The target is an archaeal YokE-like PH domain-containing protein: MVKKDYKKICDEIAAISPYIRFVGVIGESGDLLAYRRRDDLVPLLNAKNTQYQFSHIAIKTDLEGFFDKNLGEIEFVWEERKKVQTISFAIKKERVWISIDKKVIRSEMLRIIDSCLPIVKKYS

The starting design is a 72-residue minibinder: GISEEEVRELKELAIKSLARFLAKEEGISVAEAERIVRRWARENADFVRSVLQNSPGDPVPLMFGLLAWVSR

This is the structural model for those sequences.
Amino acid sequence: MVKKDYKKICDEIAAISPYIRFVGVIGESGDLLAYRRRDDLVPLLNAKNTQYQFSHIAIKTDLEGFFDKNLGEIEFVWEERKKVQTISFAIKKERVWISIDKKVIRSEMLRIIDSCLPIVKKYS
Amino acid sequence: GISEEEVRELKELAIKSLARFLAKEEGISVAEAERIVRRWARENADFVRSVLQNSPGDPVPLMFGLLAWVSR
Repeated sequence: MVKKDYKKICDEIAAISPYIRFVGVIGESGDLLAYRRRDDLVPLLNAKNTQYQFSHIAIKTDLEGFFDKNLGEIEFVWEERKKVQTISFAIKKERVWISIDKKVIRSEMLRIIDSCLPIVKKYS
Repeated sequence: GISEEEVRELKELAIKSLARFLAKEEGISVAEAERIVRRWARENADFVRSVLQNSPGDPVPLMFGLLAWVSR
């Protein structure tokens, strides 16, 4: 994936739903390569903890690769938390991480996932 | 758990991934970071083995264990 595609991916995904809080492309070192944030968003994490979360995602992605030979590569991960929902996708060495309002019902979450998959695949 | 060979494979993946993380945190080369991470893994071998055997997909104990060790 080329550097200019990072912002384009973020913008395309952000357009899928007004309830998407944040879209980020996270590099293999945990750096935030590009993002789109919903206007007027109040962050749930401070800047330091946000950076640790991205580093956590990058390292977890690498470790999960150990299982790929037996299970295949992860296509997406959906986390349903008490205050927020998240979805992540792998694109080569990067991971797209998406934060979504907690109130979104599961059928709409699945629609968002299904809308993301062709975008992710285009840049894979 | 997982086999001893599988633990060695996971350990190599963890070392490479933690080296990229440490290089970014410390502003050093990945090669220098890898040397540091390998020394940490040797000096803390029982801890690292335990984490990889019991929680092979969990980066948190490794990240903070490494950071605590580096800042001693």

The site is mostly helical, running from Q51 to K69 of the target. It offers aromatic and aliphatic side chains (Y52, I59, L63, F66, F67) among polar ones (S55, H56, K60, D62), with a loop carrying E28, S29 and D31 alongside. Nothing here is measured: every structure and outcome is a computed prediction. Each step makes one swap in the best design so far.

Q: Binder E6, in helix 1, rests against target F66. Is predicted binding diminished by E to T at position 6?

A: Yes, diminished, so the starting design stays. The variant cannot be placed reliably on the target. Threonine is short and a poorer helix former, and either trait might matter.

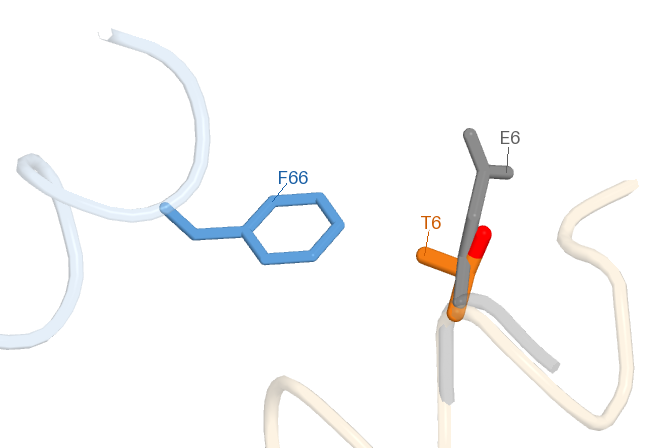
E to T at position 6 near target F66, with the old side chain gray, the new one orange and target residues blue. Throughout, dashed lines are the polar contacts of just the one model drawn; some don't hold up in repeat predictions, and the text doesn't count them.

Q: Binder E9, a turn further along, lies against target F66 and forms a salt bridge with K69. Is the variant with E to V at position 9 predicted to be the better binder?

A: No, predicted worse, and its position on the target is uncertain. Valine has neither the charge nor the reach of glutamate, which may explain the loss.

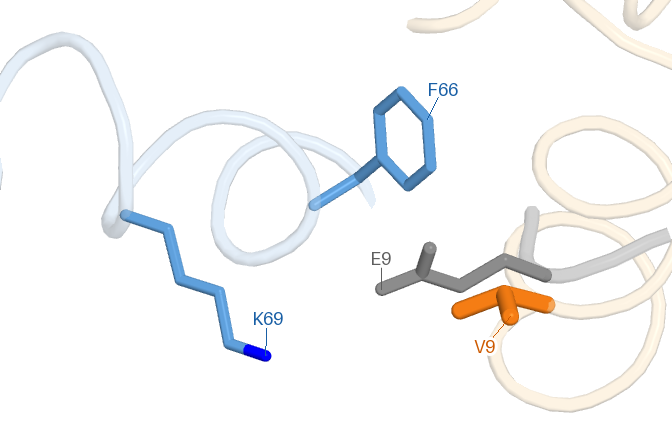
E to V at position 9, with target F66 and K69.

Q: Binder S17, in helix 1, sits against target D62 and hydrogen bonds to it. True or false: S to H at position 17 would boost predicted affinity.

A: False; predicted affinity falls sharply. No dependable arrangement of the complex emerges. A bulky ring probably cannot fit where the small hydroxyl meets the carboxylate.

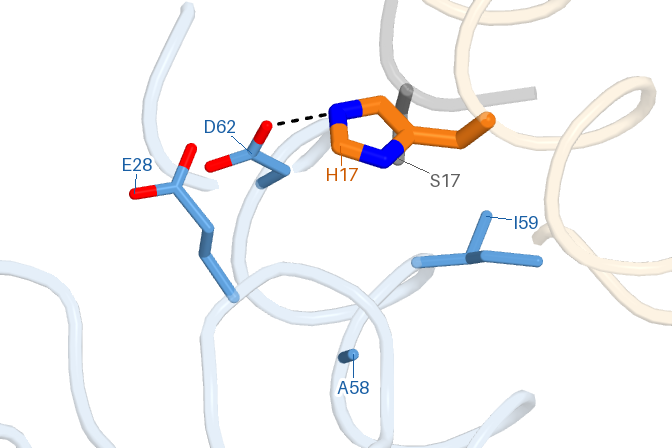
S to H at position 17, with target E28, A58, I59 and D62.

Q: Binder E9 still meets target F66 and K69. Is modelled binding diminished by E to W at position 9?

A: Yes, greatly, and the new contacts cannot be trusted. Tryptophan could in principle stack with a phenylalanine, but it removes the charge and may be too large here.

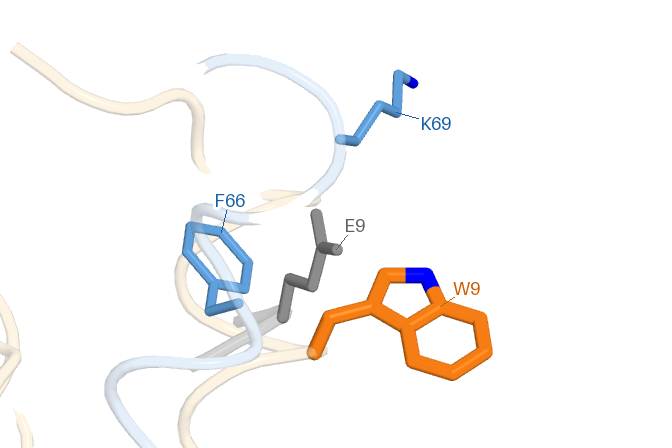
E to W at position 9, beside target F66 and K69.

Q: Binder G57, in the loop before helix 4, grazes target K60 and L63. Is G to E at position 57 predicted to give a better binder?

A: No, predicted worse, with no clear docking. Glycine allows backbone angles that other residues resist, and the loop may need that freedom more than a charge near target K60.

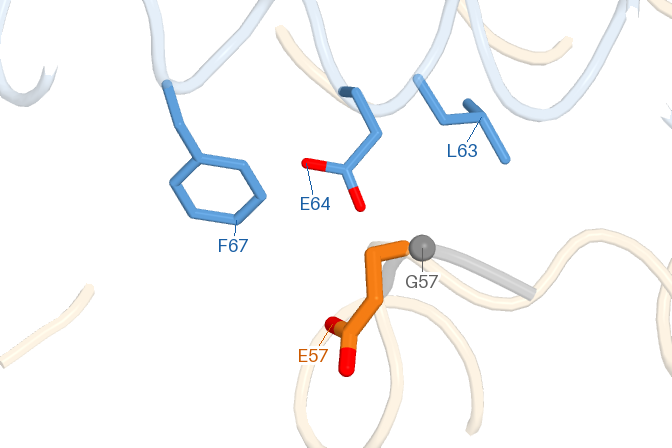
G to E at position 57, with target L63, E64 and F67.

Q: True or false: E to S at position 9, putting a small polar group where glutamate meets target F66 and K69, would raise computed affinity.

A: False; computed affinity goes down, and the binding geometry is unresolved. Polarity alone seems a poor substitute for a long, charged side chain.

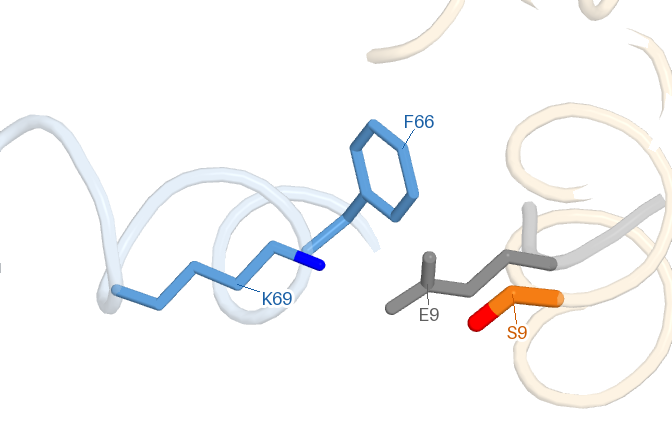
E to S at position 9, near target F66 and K69.

Q: Methionine is long and flexible, like the binder glutamate that touches target F66 and K69. Is predicted binding diminished by E to M at position 9?

A: Yes, diminished, again without a trustworthy placement. All four replacements remove the negative charge, which suggests that it matters in the starting design, still the best design so far.

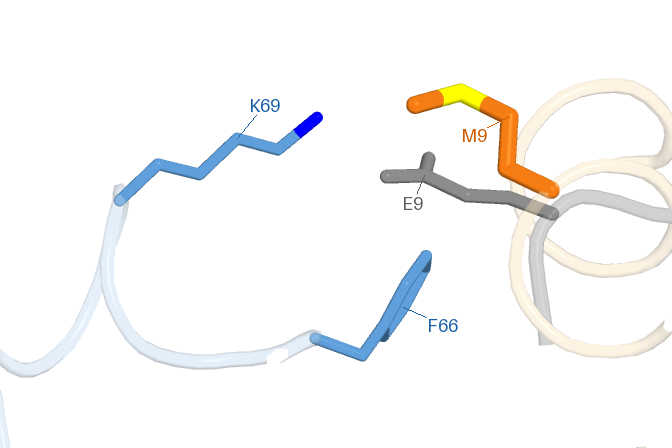
E to M at position 9, alongside target F66 and K69.

Q: Binder L13, in helix 1, leans on target F66. Is the variant with L to I at position 13 predicted to be the better binder?

A: Yes, predicted better, and the swap is carried forward. I13 keeps target F66 and also reaches D62 and L63. The two side chains match in size, so shape is the likely cause: branching nearer the backbone seems to fit this patch more closely.

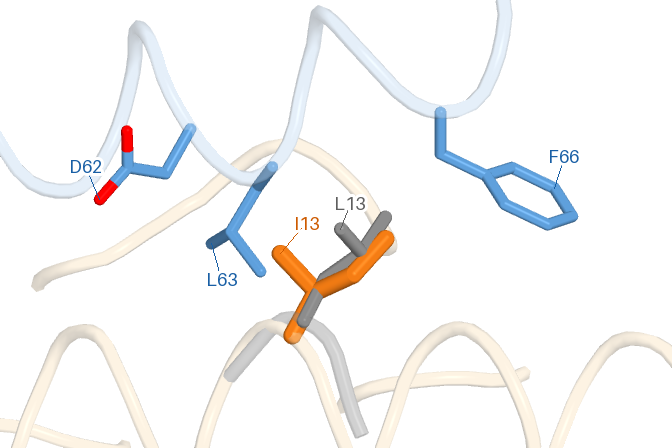
L to I at position 13, with target D62, L63 and F66.

Q: Binder V60, in helix 4, only brushes target H56. True or false: V to N at position 60 would boost predicted affinity.

A: False; predicted affinity stays about level, and valine remains. N60 makes the same faint contact, so the amide apparently finds no useful partner.

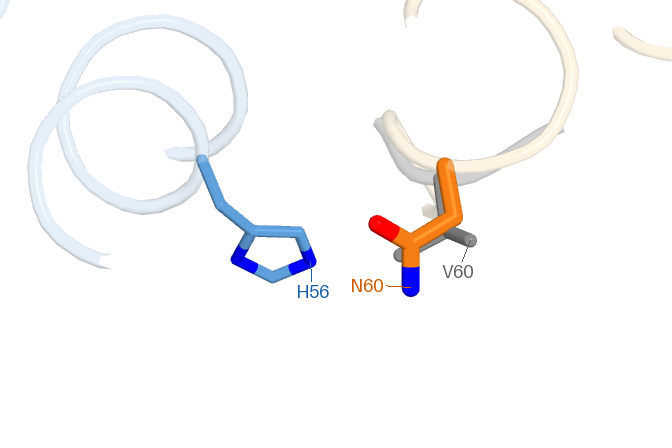
V to N at position 60, with target H56.

Q: Binder E6 lies against target F66, now with binder I13 in place. Is modelled binding diminished by E to L at position 6?

A: Yes, diminished. L6 still meets the ring, so the contacts do not explain the drop. Since threonine also loses ground, glutamate's charge may be useful here.

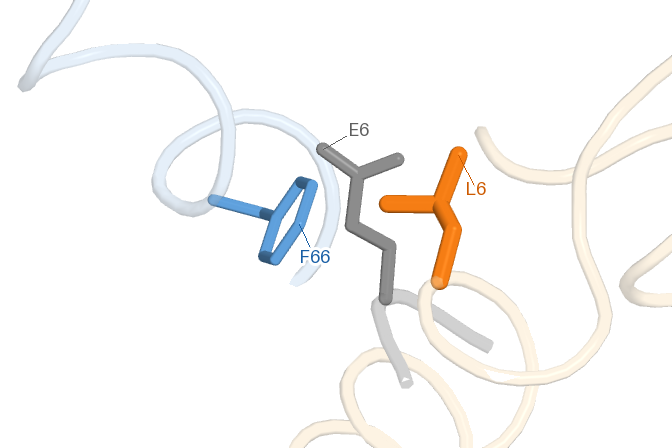
E to L at position 6, beside target F66.

Q: Binder P59, early in helix 4, nestles among target H56, I59 and K60. Is P to M at position 59 predicted to make a better binder?

A: No, predicted far worse, and the complex becomes too uncertain to read. The compact proline ring probably both fits this surface and steadies the start of the helix, which a flexible chain would do less well.

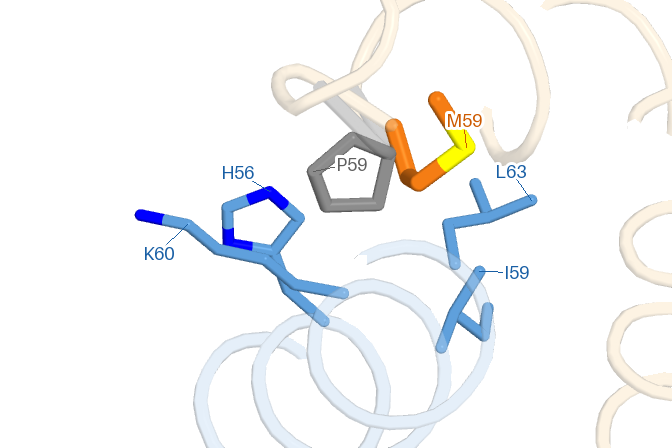
P to M at position 59, with target H56, I59, K60 and L63.

Q: Binder Q53, in helix 3, has no consistent contact with the target. True or false: Q to E at position 53 would increase expected affinity.

A: False; expected affinity is about the same, and the swap is not kept. E53 also stays off the interface. A hydrogen bond appears between the backbone of binder G57 and target K60, without evident benefit.

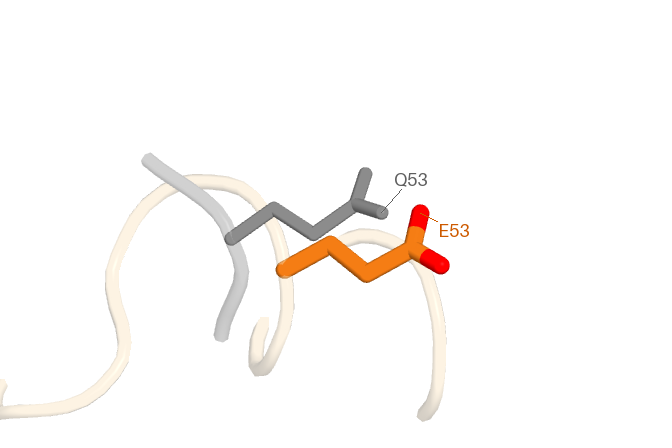
Q to E at position 53, with no target residue close enough to draw.

Q: Binder V60 still skims target H56. Is predicted binding diminished by V to E at position 60?

A: No; it is enhanced, and E60 joins I13 in the best design so far. It touches target Y52 and H56 only lightly, so the contacts explain little. Given that asparagine makes no real difference, extra length or negative charge may be what helps.

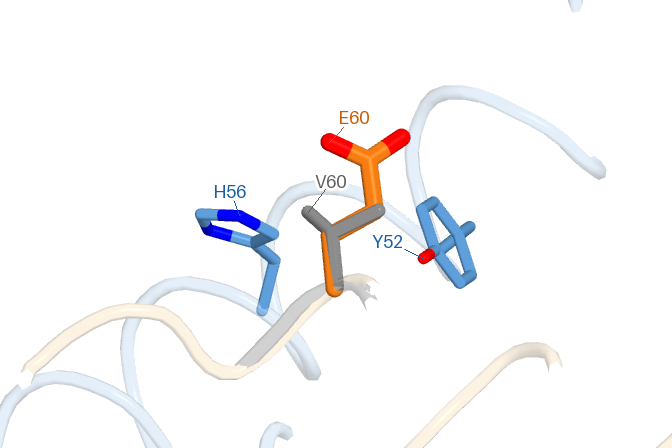
V to E at position 60, with target Y52 and H56.

Q: Binder L10, in helix 1, presses against target F66. Is the variant with L to I at position 10 predicted to bind better?

A: No, predicted comparable, so leucine stays. I10 meets the same ring and, unlike I13, gains no new partners. Either hydrophobic shape seems to serve.

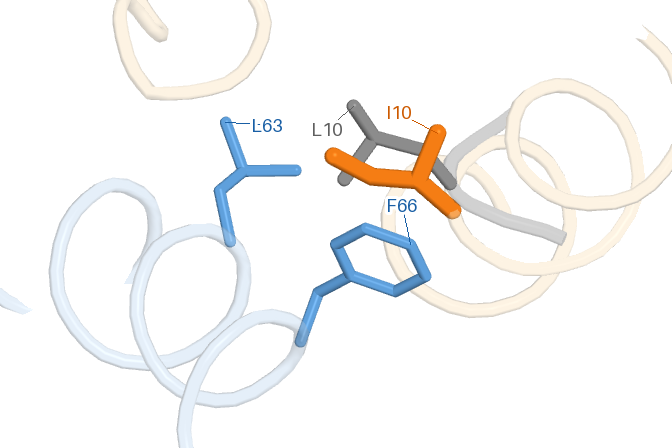
L to I at position 10, with target L63 and F66.

Q: Binder F64, in helix 4, rests on target Y52. True or false: F to R at position 64 would boost computed affinity.

A: True, computed affinity goes up, and the swap is kept. R64 itself only grazes target Y52, but binder E60 now lies against that tyrosine and hydrogen bonds to it. The benefit may be indirect: removing the ring could make room for E60, and arginine, one helical turn away, could help orient it.

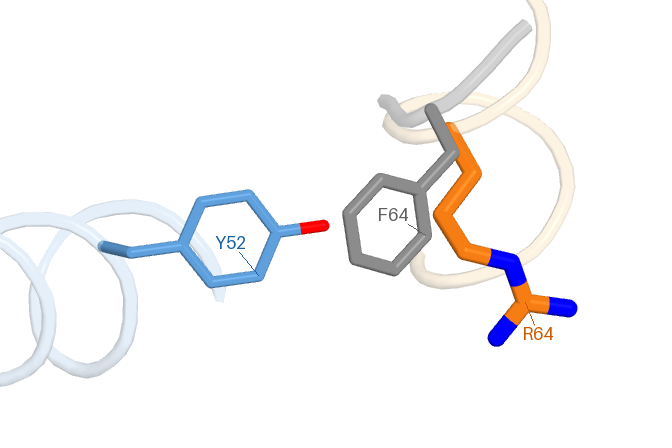
F to R at position 64, with target Y52.

Q: Binder A14, in helix 1, makes glancing contact with target L63. Is predicted binding diminished by A to W at position 14?

A: Yes, severely, so alanine stays. W14 does settle against target L63, but binder P56 loses its contact with target F67. The large ring may wedge the binder's loop away from the surface.

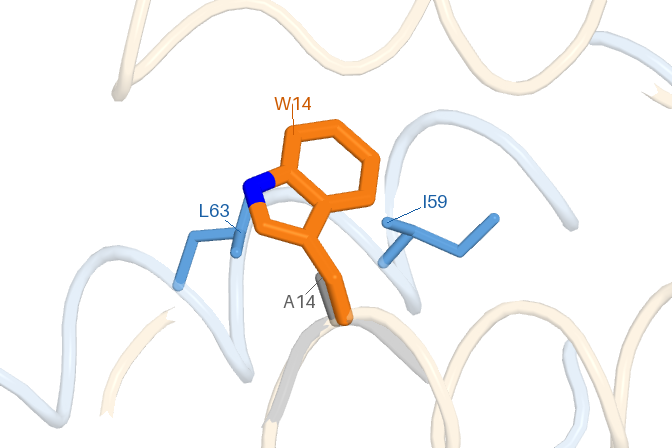
A to W at position 14, with target I59 and L63.

Q: Binder I2, in the N-terminal loop, makes no lasting contact with the target. Is I to F at position 2 predicted to give a better binder?

A: No, predicted comparable, and the swap is left out. F2 reaches target F66 and F67, but the cost of pinning down a flexible end may offset the added contact.

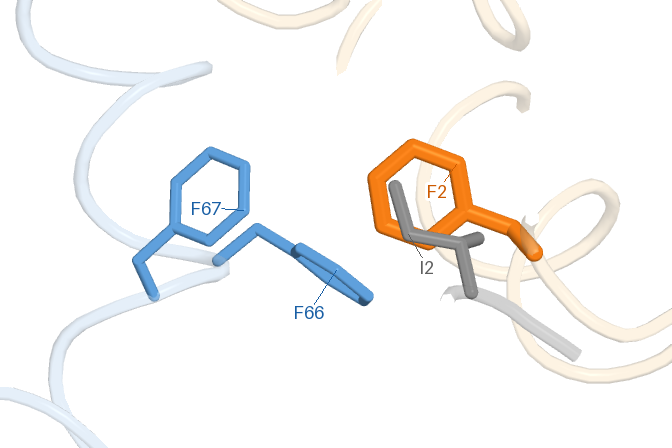
I to F at position 2, with target F66 and F67.

The best design overall carries L to I at position 13, V to E at position 60 and F to R at position 64. It is predicted to bind far better than the start, with a confidently modelled interface.

Its sequence is: GISEEEVRELKEIAIKSLARFLAKEEGISVAEAERIVRRWARENADFVRSVLQNSPGDPEPLMRGLLAWVSR

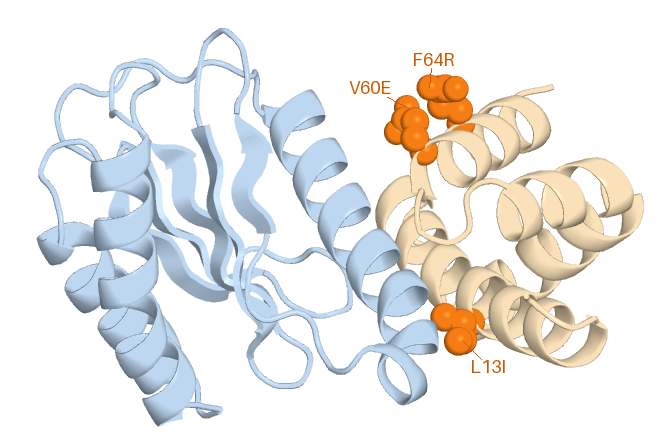
The final complex, with the target pale blue, the binder pale orange and side chains that differ from the start as orange spheres.

The predictions favor a binder whose first helix surrounds target F66, with medium-sized hydrophobic side chains at positions 10 and 13 and glutamates at 6 and 9. Isoleucine is preferred at 13, where it also covers target D62 and L63. Both glutamates outdo every replacement tried, although the final model lacks the salt bridge from binder E9 to target K69. Further along, the small hydroxyl of binder S17 and the positive charge of R20 engage target D62. Binder F21 covers target S55 and I59, and binder K24 pairs with target D31, though positions 20, 21 and 24 are untested.

Around helix 4, the predictions favor a compact proline at binder position 59 and a glutamate at 60 that hydrogen bonds to target Y52, accompanied by arginine at 64. Binder P56 and M63, also untested, add nonpolar contact with target F67 and the stretch from Y52 to I59, respectively. The swaps to avoid are those that put bulk at binder positions 14 and 17, give up G57 or P59, or remove the charge at 6 or 9. An added contact alone is no assurance of better predicted binding, especially when it comes at the expense of another.